Substitutions in a minibinder against isochorismate synthase

The target is isochorismate synthase from Gammaproteobacteria: MEIELAQEIDCQEIINNLRLQNAGGYHFSLPLPDGSILLGASPELLIRKHGDLIHSQPLAGSICRHSDIEQDRVHAGQLFDSDKDLREHRMVVDDIQHHLSPHCHYLHVPDAPSLLSTDTMWHLSTSIRGELRQPETSVIQLACLLHPTPALCGTPTAAARRLIAELEPYDRGVFSGIVGWCDANGDGEWAIAIRCGIVRHKSVRFFAGAGIVEGSEPQKEWEEVTGKLGTMLRAFGLQTESV

The starting design is a 67-residue minibinder: SRYRNKVERAEYLINGESQPVFKLKGNDYIFFFPYLPPGKTYNIKVIFRAKNGRQQIITVRITKPEQ

Modelled complex:
């Protein structure tokens, strides 16, 4: 989705709005080589490391929130019972466990996901925690080991593959990228670059999920994409009745 | 951080190509990793340089198999 505003975009104002709306998220504002700015508020922790302690919290599998409290409960229950979403989530959790286990003398992976809410979405969530065998292992090494996850680059449809191929290199990188920080001790925190956009002067491009999978419910997939865009739209003051 | 040498700057490279990096606070730097297509080997290098000439280098070599 690409939108042009009447005035130059104040990126500091936008990131401040994202922080106010998404206090528990991972906020970033990063100049790109072409002069554009990547900014967003990601809900998904790829990896955090402090000394020998690590944490990963995948959020694969999601459904839109609903303004009516009874329908919102129905949506949360639908997500928790969704074979599609549970399978997608399991793939990510298993991948993270597979890559992290050799580096840990202890790794705790919960047996089942929990539900996590944002203002616009319900997510399946798994909090994975562990202790590294070697505290010298950098967060950058861990991030590279885990990225990309199966949900991010799993089995895209032919339409999703064509869309990815048509993006400019930086836009394509953002669509499947990660962002984080690292200190000289190798400690840091890395998030999936989602719920974000690229800003240039008066224009902004928002990123959302891939197209509808064959045999899926098109209305349900559209609602998910709309909910994911809602975070960025709200930060720009561009809320619609559909979000 | 417990590290007494304050980091003055950082460099960040993927296969020898310089990448953007920004100072957050103290010794913390923010990085972005673009999507790296599978089937290639990527050499990632991050260099932290202190005022006193000391440096800390983080090197990662990663090969992602084709799906």
């Amino acid at each position: 989705m690409e939108i042009e505003l009447a005035q130059e975009i104040d990126c500091q104002e936008i990131i401040n709005n994202l922080r106010l709306q998404n206090a528990g998220g991972y906020h970033f504002s990063l100049p790109l080589p072409d002069g554009s700015i990547l900014l967003g508020a990601s809900p998904e922790l790829l990896i955090r490391k402090h000394g020998d302690l690590i944490h990963s919290q995948p959020l694969a599998g999601s459904i839109c929130r609903h303004s009516d409290i009874e329908q919102d409960r129905v949506h949360a229950g639908q997500l928790f019972d969704s074979d599609k979403d549970l399978r997608e989530h399991r793939m990510v959790v298993d991948d993270i466990q597979h890559h992290l286990s050799p580096h840990c003398h202890y790794l705790h992976v919960p047996d089942a996901p929990s539900l996590l809410s944002t203002d616009t979405m319900w997510h399946l969530s798994t909090s994975i925690r562990g202790e590294l065998r070697q505290p010298e292992t950098s967060v950058i090494q861990l991030a590279c080991l885990l990225h990309p996850t199966p949900a991010l680059c799993g089995t895209p449809t032919a339409a999703a593959r064509r869309l990815i191929a048509e993006l400019e290199p930086y836009d394509r990188g953002v669509f499947s990228g990660i962002v984080g920080w690292c200190d000289a001790n190798g400690d840091g925190e890395w998030a999936i670059a989602i719920r974000c956009g690229i800003v240039r002067h008066k224009s902004v491009r928002f990123f959302a999920g891939a197209g509808i999978v064959e045999g899926s419910e098109p209305q349900k997939e559209w609602e998910e994409v709309t909910g994911k865009l809602g975070t960025m739209l709200r930060a720009f003051g561009l809320q619609t009745e559909s979000v | 951080s417990r590290y007494r040498n304050k980091v003055e700057r950082a460099e960040y490279l993927i296969n020898g190509e310089s990448q953007p990096v920004f100072k957050l606070k103290g010794n913390d730097y923010i990085f972005f990793f673009p999507y790296l297509p599978p089937g290639k080997t990527y050499n990632i290098k991050v260099i932290f340089r202190a005022k006193n000439g000391r440096q800390q280098i983080i090197t990662v070599r990663i090969t992602k198999p084709e799906q």

All structures and changes in binding described here are computed predictions, not laboratory measurements.

The first mutant, Q67R, leaves predicted binding about where it was. The starting design, which serves as the baseline, cannot be placed on the target with confidence, so there are no old contacts to compare. The new Arg67, at the binder's C-terminal end, finds no lasting partner on the target, and the substitution is not kept.

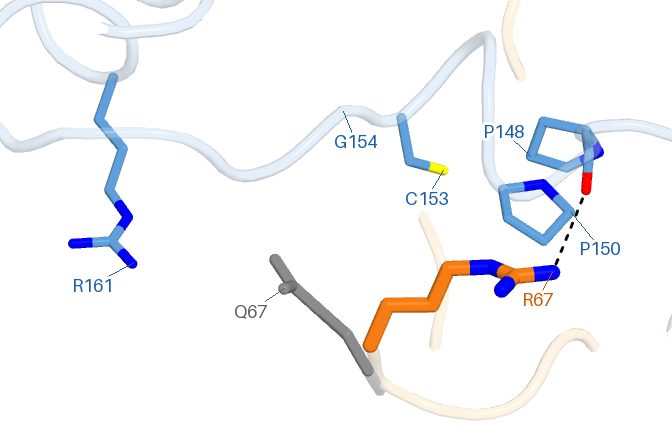
Q67R is shown near target Pro148, Pro150 and Arg161, with the old side chain in gray, the new one in orange and target residues in blue. In every panel, a dashed line is a polar contact in that particular model; a bond that most other predictions lack is treated as absent in the text.

F32V, in the binder's third strand, makes no appreciable predicted difference. Val32 rests against target Val179, a reasonable pairing of nonpolar side chains, but that contact is apparently not enough to improve the design. The baseline keeps Phe32.

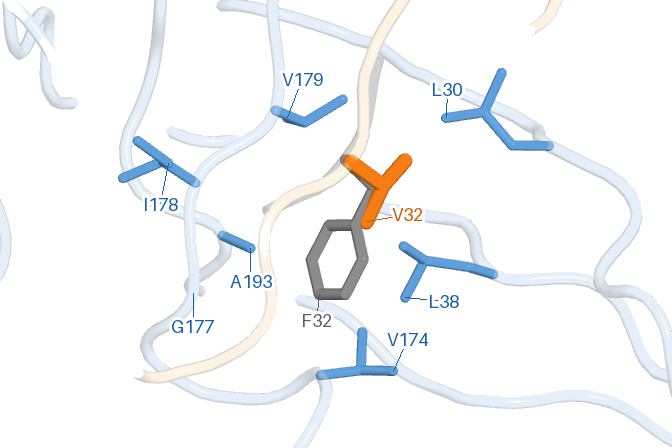
F32V is shown with target Leu30, Leu38, Val174, Ile178 and Val179.

Combining F48H in the fourth strand with I62V in the fifth gives a predicted loss. Neither this mutant nor the baseline docks reliably, so contacts cannot explain it. Both substitutions reduce hydrophobic surface, which may matter, but their effects cannot be separated. Both are dropped.

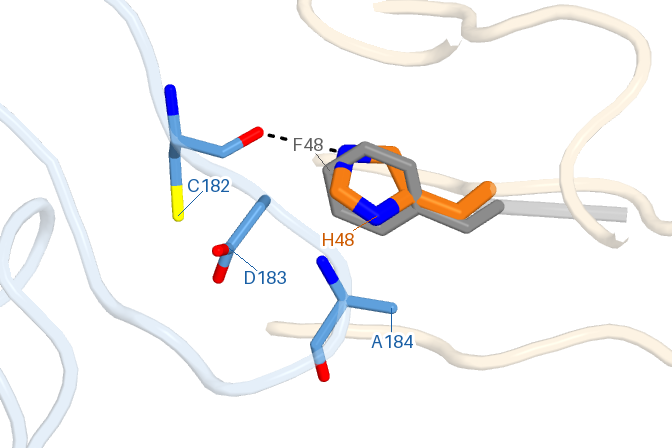
F48H is shown beside target Cys182, Asp183 and Ala184.

With K64S, predicted binding is essentially unchanged. A long, positively charged side chain in the binder's fifth strand becomes a short, neutral one, and the binder's position on the target remains uncertain. Lys64 stays.

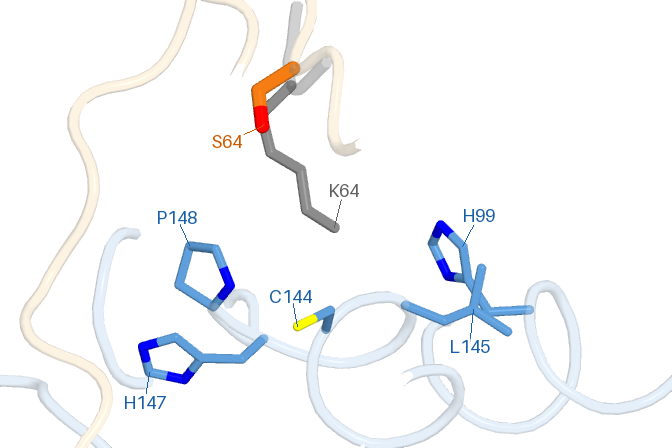
K64S is shown with target Cys144, Leu145, His147 and Pro148.

The pair F22M and Q56Y also comes out level with the baseline in the prediction. The binder loses an aromatic ring from its second strand and acquires one on its fifth, still without settling into a definite pose. Neither substitution is carried forward.

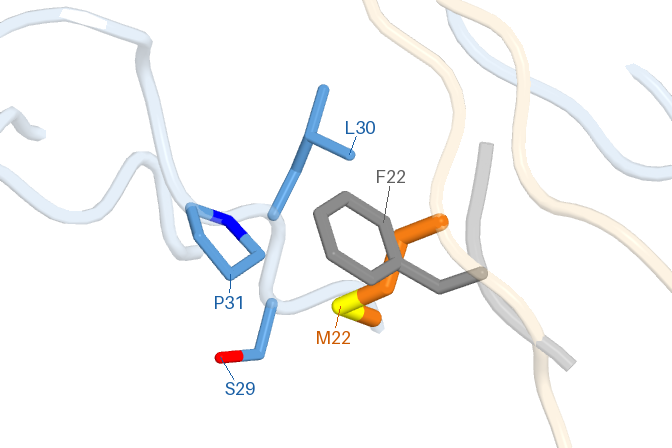
F22M is shown next to target Ser29, Leu30 and Pro31.

Y3W, in the binder's N-terminal loop, brings a predicted gain. Where the design with Tyr3 had no dependable placement, Trp3 now lies against target Ala184 and makes a backbone hydrogen bond to target Asn185. The larger ring plausibly helps seat this end of the binder on that target loop. This mutant becomes the baseline.

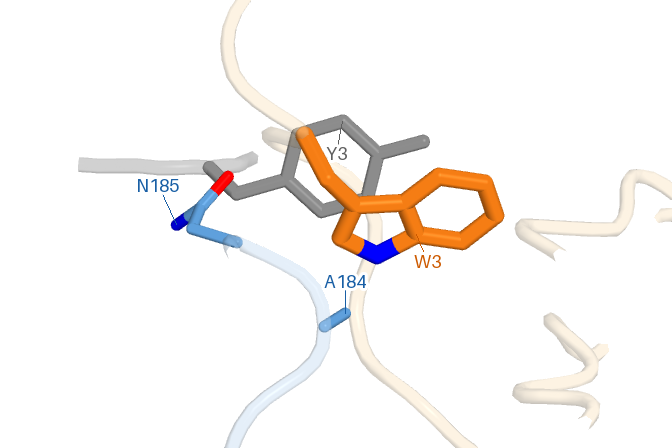
Y3W is shown with target Ala184 and Asn185, the old binder laid onto the new pose.

Making D28K and I44S together has no clear effect on predicted binding. In the third strand, binder Asp28 leans on target Trp181 but sits near the like charge of target Asp183; Lys28 keeps the packing without that repulsion. In the fourth strand, binder Ile44 grazes target Ile140 and Cys144, whereas Ser44 grazes only Cys144. Elsewhere, binder Arg2 and Trp3 lose contacts with target Ala184 and Asn185, while binder Arg4 picks up Ala184 and binder Phe31 reaches target Ile140. These shifts may cancel out, and neither substitution is kept.

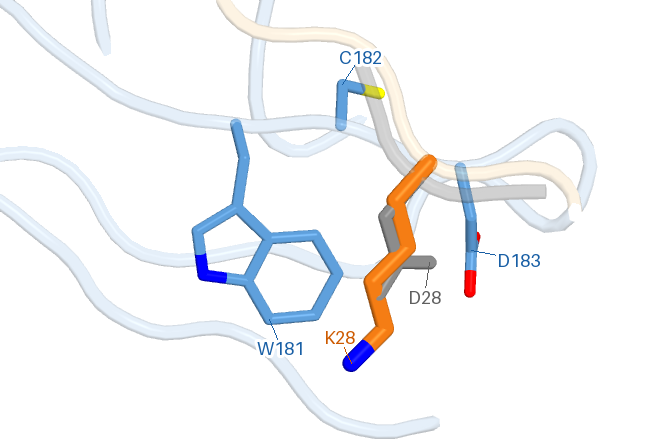
D28K is shown with target Trp181, Cys182 and Asp183.

A predicted loss follows from R2A. In the baseline, binder Arg2 lies along target Asn185 and forms a salt bridge with target Asp187. Alanine has neither the reach nor the charge for this, and the mutant can no longer be placed confidently. The charge pair probably helps hold the N-terminal loop in position, and Arg2 is retained.

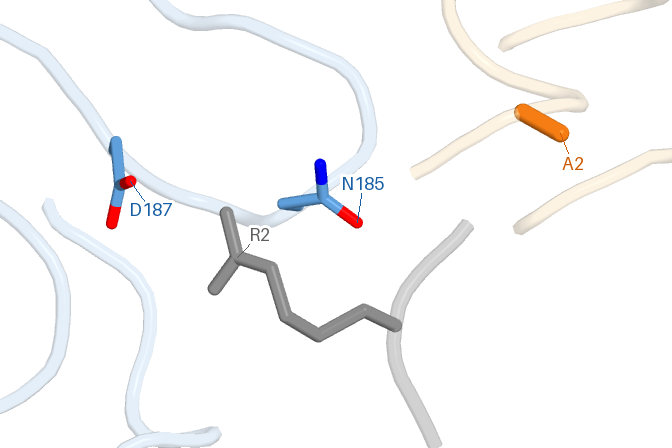
R2A is shown with target Asn185 and Asp187, the mutant laid onto the earlier design's pose.

I30G, in the third strand, yields a predicted gain. Binder Ile30 only brushes target Leu30, Val179, Gly180 and Trp181, and Gly30 stays in light contact with the last two. No new contact accounts for the result. Glycine is usually unfavorable in a strand, but removing a branched side chain that packs poorly may let this one sit more comfortably against the target. Gly30 joins the baseline.

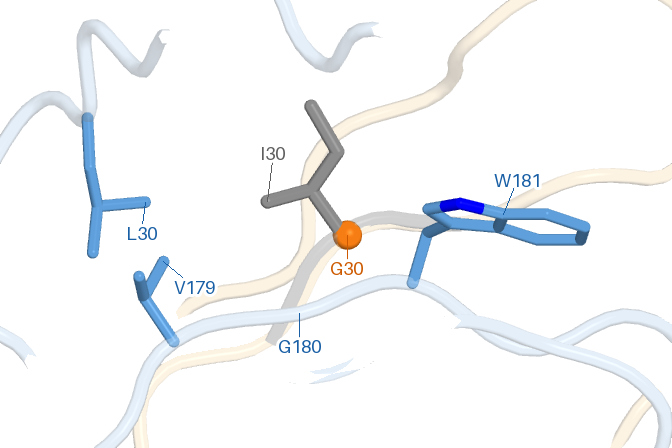
I30G is shown with target Leu30, Val179, Gly180 and Trp181.

D28R produces a predicted gain as well. Binder Arg28 preserves the contact that Asp28 made with target Trp181 and removes the negative charge beside target Asp183, although no salt bridge appears. Relief of repulsion is a likely contributor, yet lysine offered the same relief with no net benefit. That mutant also carried I44S and still had Ile30, so the difference could lie in the background or in arginine itself. Arg28 is carried forward.

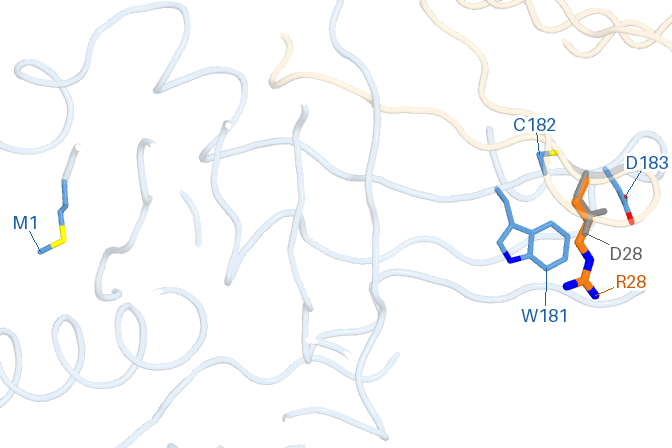
D28R is shown with target Met1, Trp181, Cys182 and Asp183.

Y29H is neutral in the prediction. Binder Tyr29 and His29 make the same main-chain hydrogen bond with target Cys182. Strands pair through their backbones, which would explain why this change of ring matters little. The baseline keeps Tyr29.

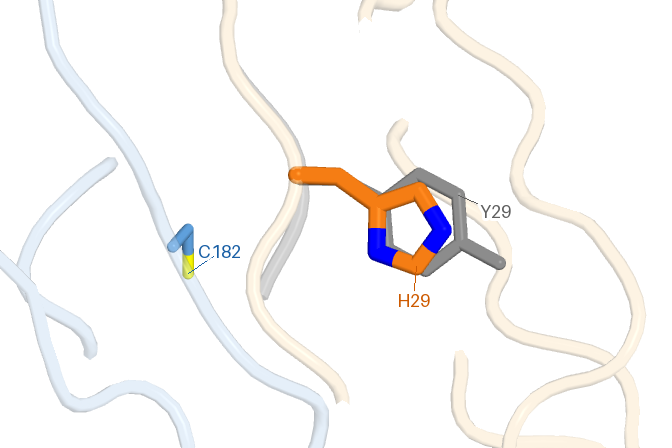
Y29H is shown beside target Cys182.

For F31L, the result is a predicted gain. Binder Phe31 presses against target Trp181, Cys182 and Trp190; Leu31 touches only Trp190 of these, while keeping the backbone hydrogen bond with target Gly180. Farther away, binder Pro20 meets target Pro31 and binder Phe33 meets target His147, although binder Val46 leaves target Ile140 and binder Lys64 loses its hydrogen bond to the backbone of target Leu145. The smaller hydrophobic side chain seems to let the whole interface resettle. Leu31 enters the baseline.

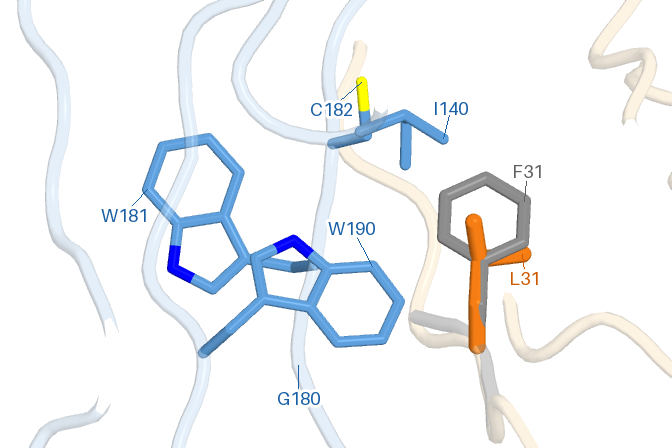
F31L is shown with target Ile140, Gly180, Trp181, Cys182 and Trp190.

R28V leads to a predicted loss. Binder Val28 still contacts target Trp181, as Arg28 did, but binder Leu24 comes away from that ring and binder Pro20 parts from target Pro31 and Leu32. Since valine also avoids repelling target Asp183, merely lacking a negative charge does not appear sufficient. Arginine's length, its positive charge or both may support the surrounding packing. Arg28 stays.

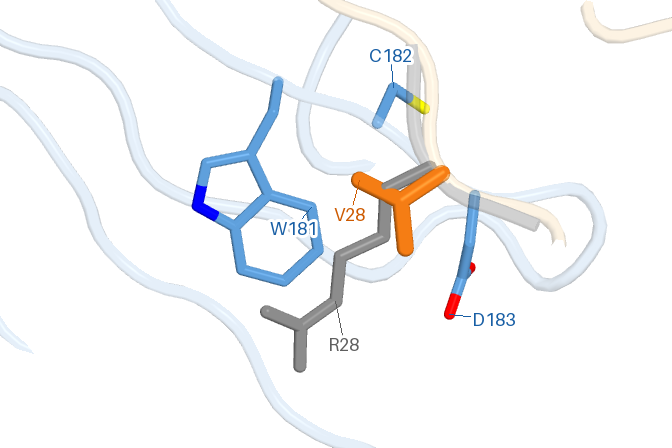
R28V is shown with target Trp181, Cys182 and Asp183.

Together, F33L and P37E give a predicted gain. In the third strand, binder Leu33 gives up the contact Phe33 had with target Cys144, but still packs against target His147, Ile178 and Trp190 and pairs its backbone with Ile178. In the following loop, binder Pro34 gains a backbone hydrogen bond to His147 and binder Leu36 settles onto Cys144 and His147, while binder Ile58 loses touch with target Ile140. Binder position 37 has no stable target contact before or after. Leucine may make room for the loop, or replacing proline may free it to move; neither substitution is tested alone. Both are kept.

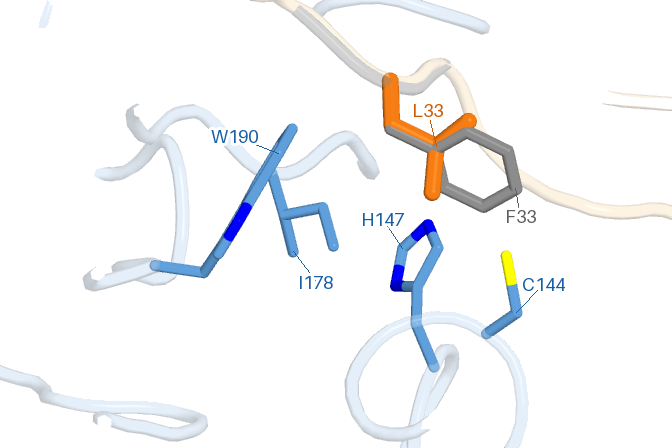
F33L is shown with target Cys144, His147, Ile178 and Trp190.

Q19S leaves predicted binding much the same. Gln19, in a binder loop, only skims target Pro33, and Ser19 makes no persistent contact, which suggests that little was at stake. The baseline is unchanged.

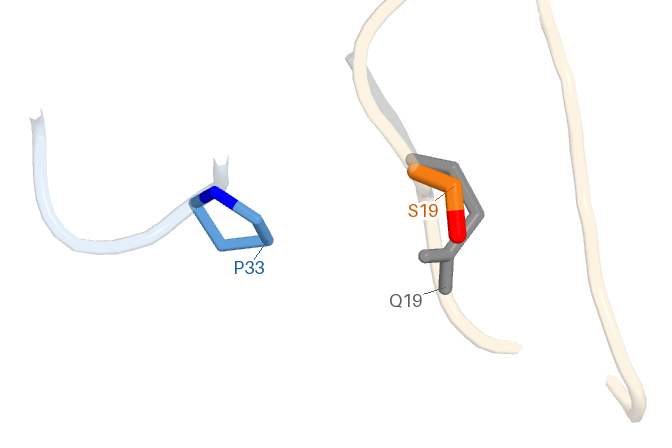
Q19S is shown near target Pro33.

The best design carries Y3W, D28R, I30G, F31L, F33L and P37E, and shows a large predicted gain over the start, with a confidently modelled interface: SRWRNKVERAEYLINGESQPVFKLKGNRYGLFLPYLEPGKTYNIKVIFRAKNGRQQIITVRITKPEQ

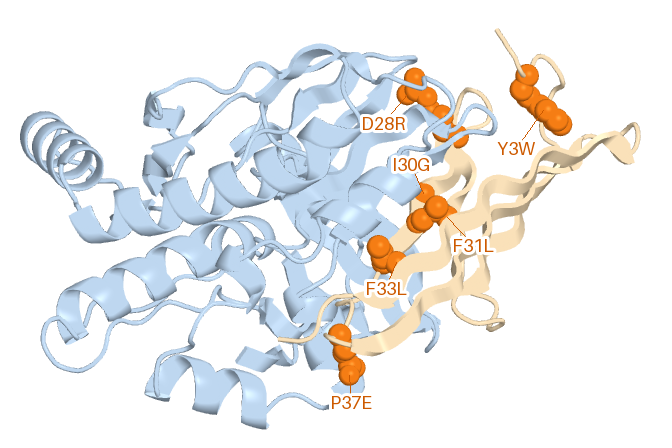
The final complex is shown with the target in pale blue, the binder in pale orange and the side chains that differ from the start as orange spheres.

Against this target, the predictions favor a binder strand that pairs with the target strand running from Ile178 to Cys182. Binder residues 29, 31 and 33 supply the backbone hydrogen bonds. Modest side chains suit this stretch: glycine rather than isoleucine at 30, and leucine rather than phenylalanine at 31, against target Trp190. Leucine also fits at 33, though it is tested only alongside Glu37, and position 29 accepts tyrosine or histidine.

At one end of the strand, the predictions favor binder Arg28 against target Trp181, binder Trp3 on target Ala184 and binder Arg2 along target Asn185. At the other, binder Pro34, Tyr35 and Leu36 engage the surface around target His147 and Pro148, and binder Lys64 hydrogen bonds to the backbone of target Cys144 and His147.

Nonpolar side chains line the flanks of the modelled complex, though most are not tested individually. Binder Pro20 and Phe22 cover target Leu30 to Pro33, and binder Phe32 sits among target Leu32, Leu38 and Val174. Binder Leu24 and Phe48 cover target Trp181 to Ala184, while binder Val46, Val60 and Ile62 meet the helical target residues from Ile140 to Leu145.

The predictions argue against aspartate or valine at binder position 28, alanine at position 2, and the combination of His48 with Val62. Peripheral substitutions such as those at binder positions 19 and 67 are expected to offer little.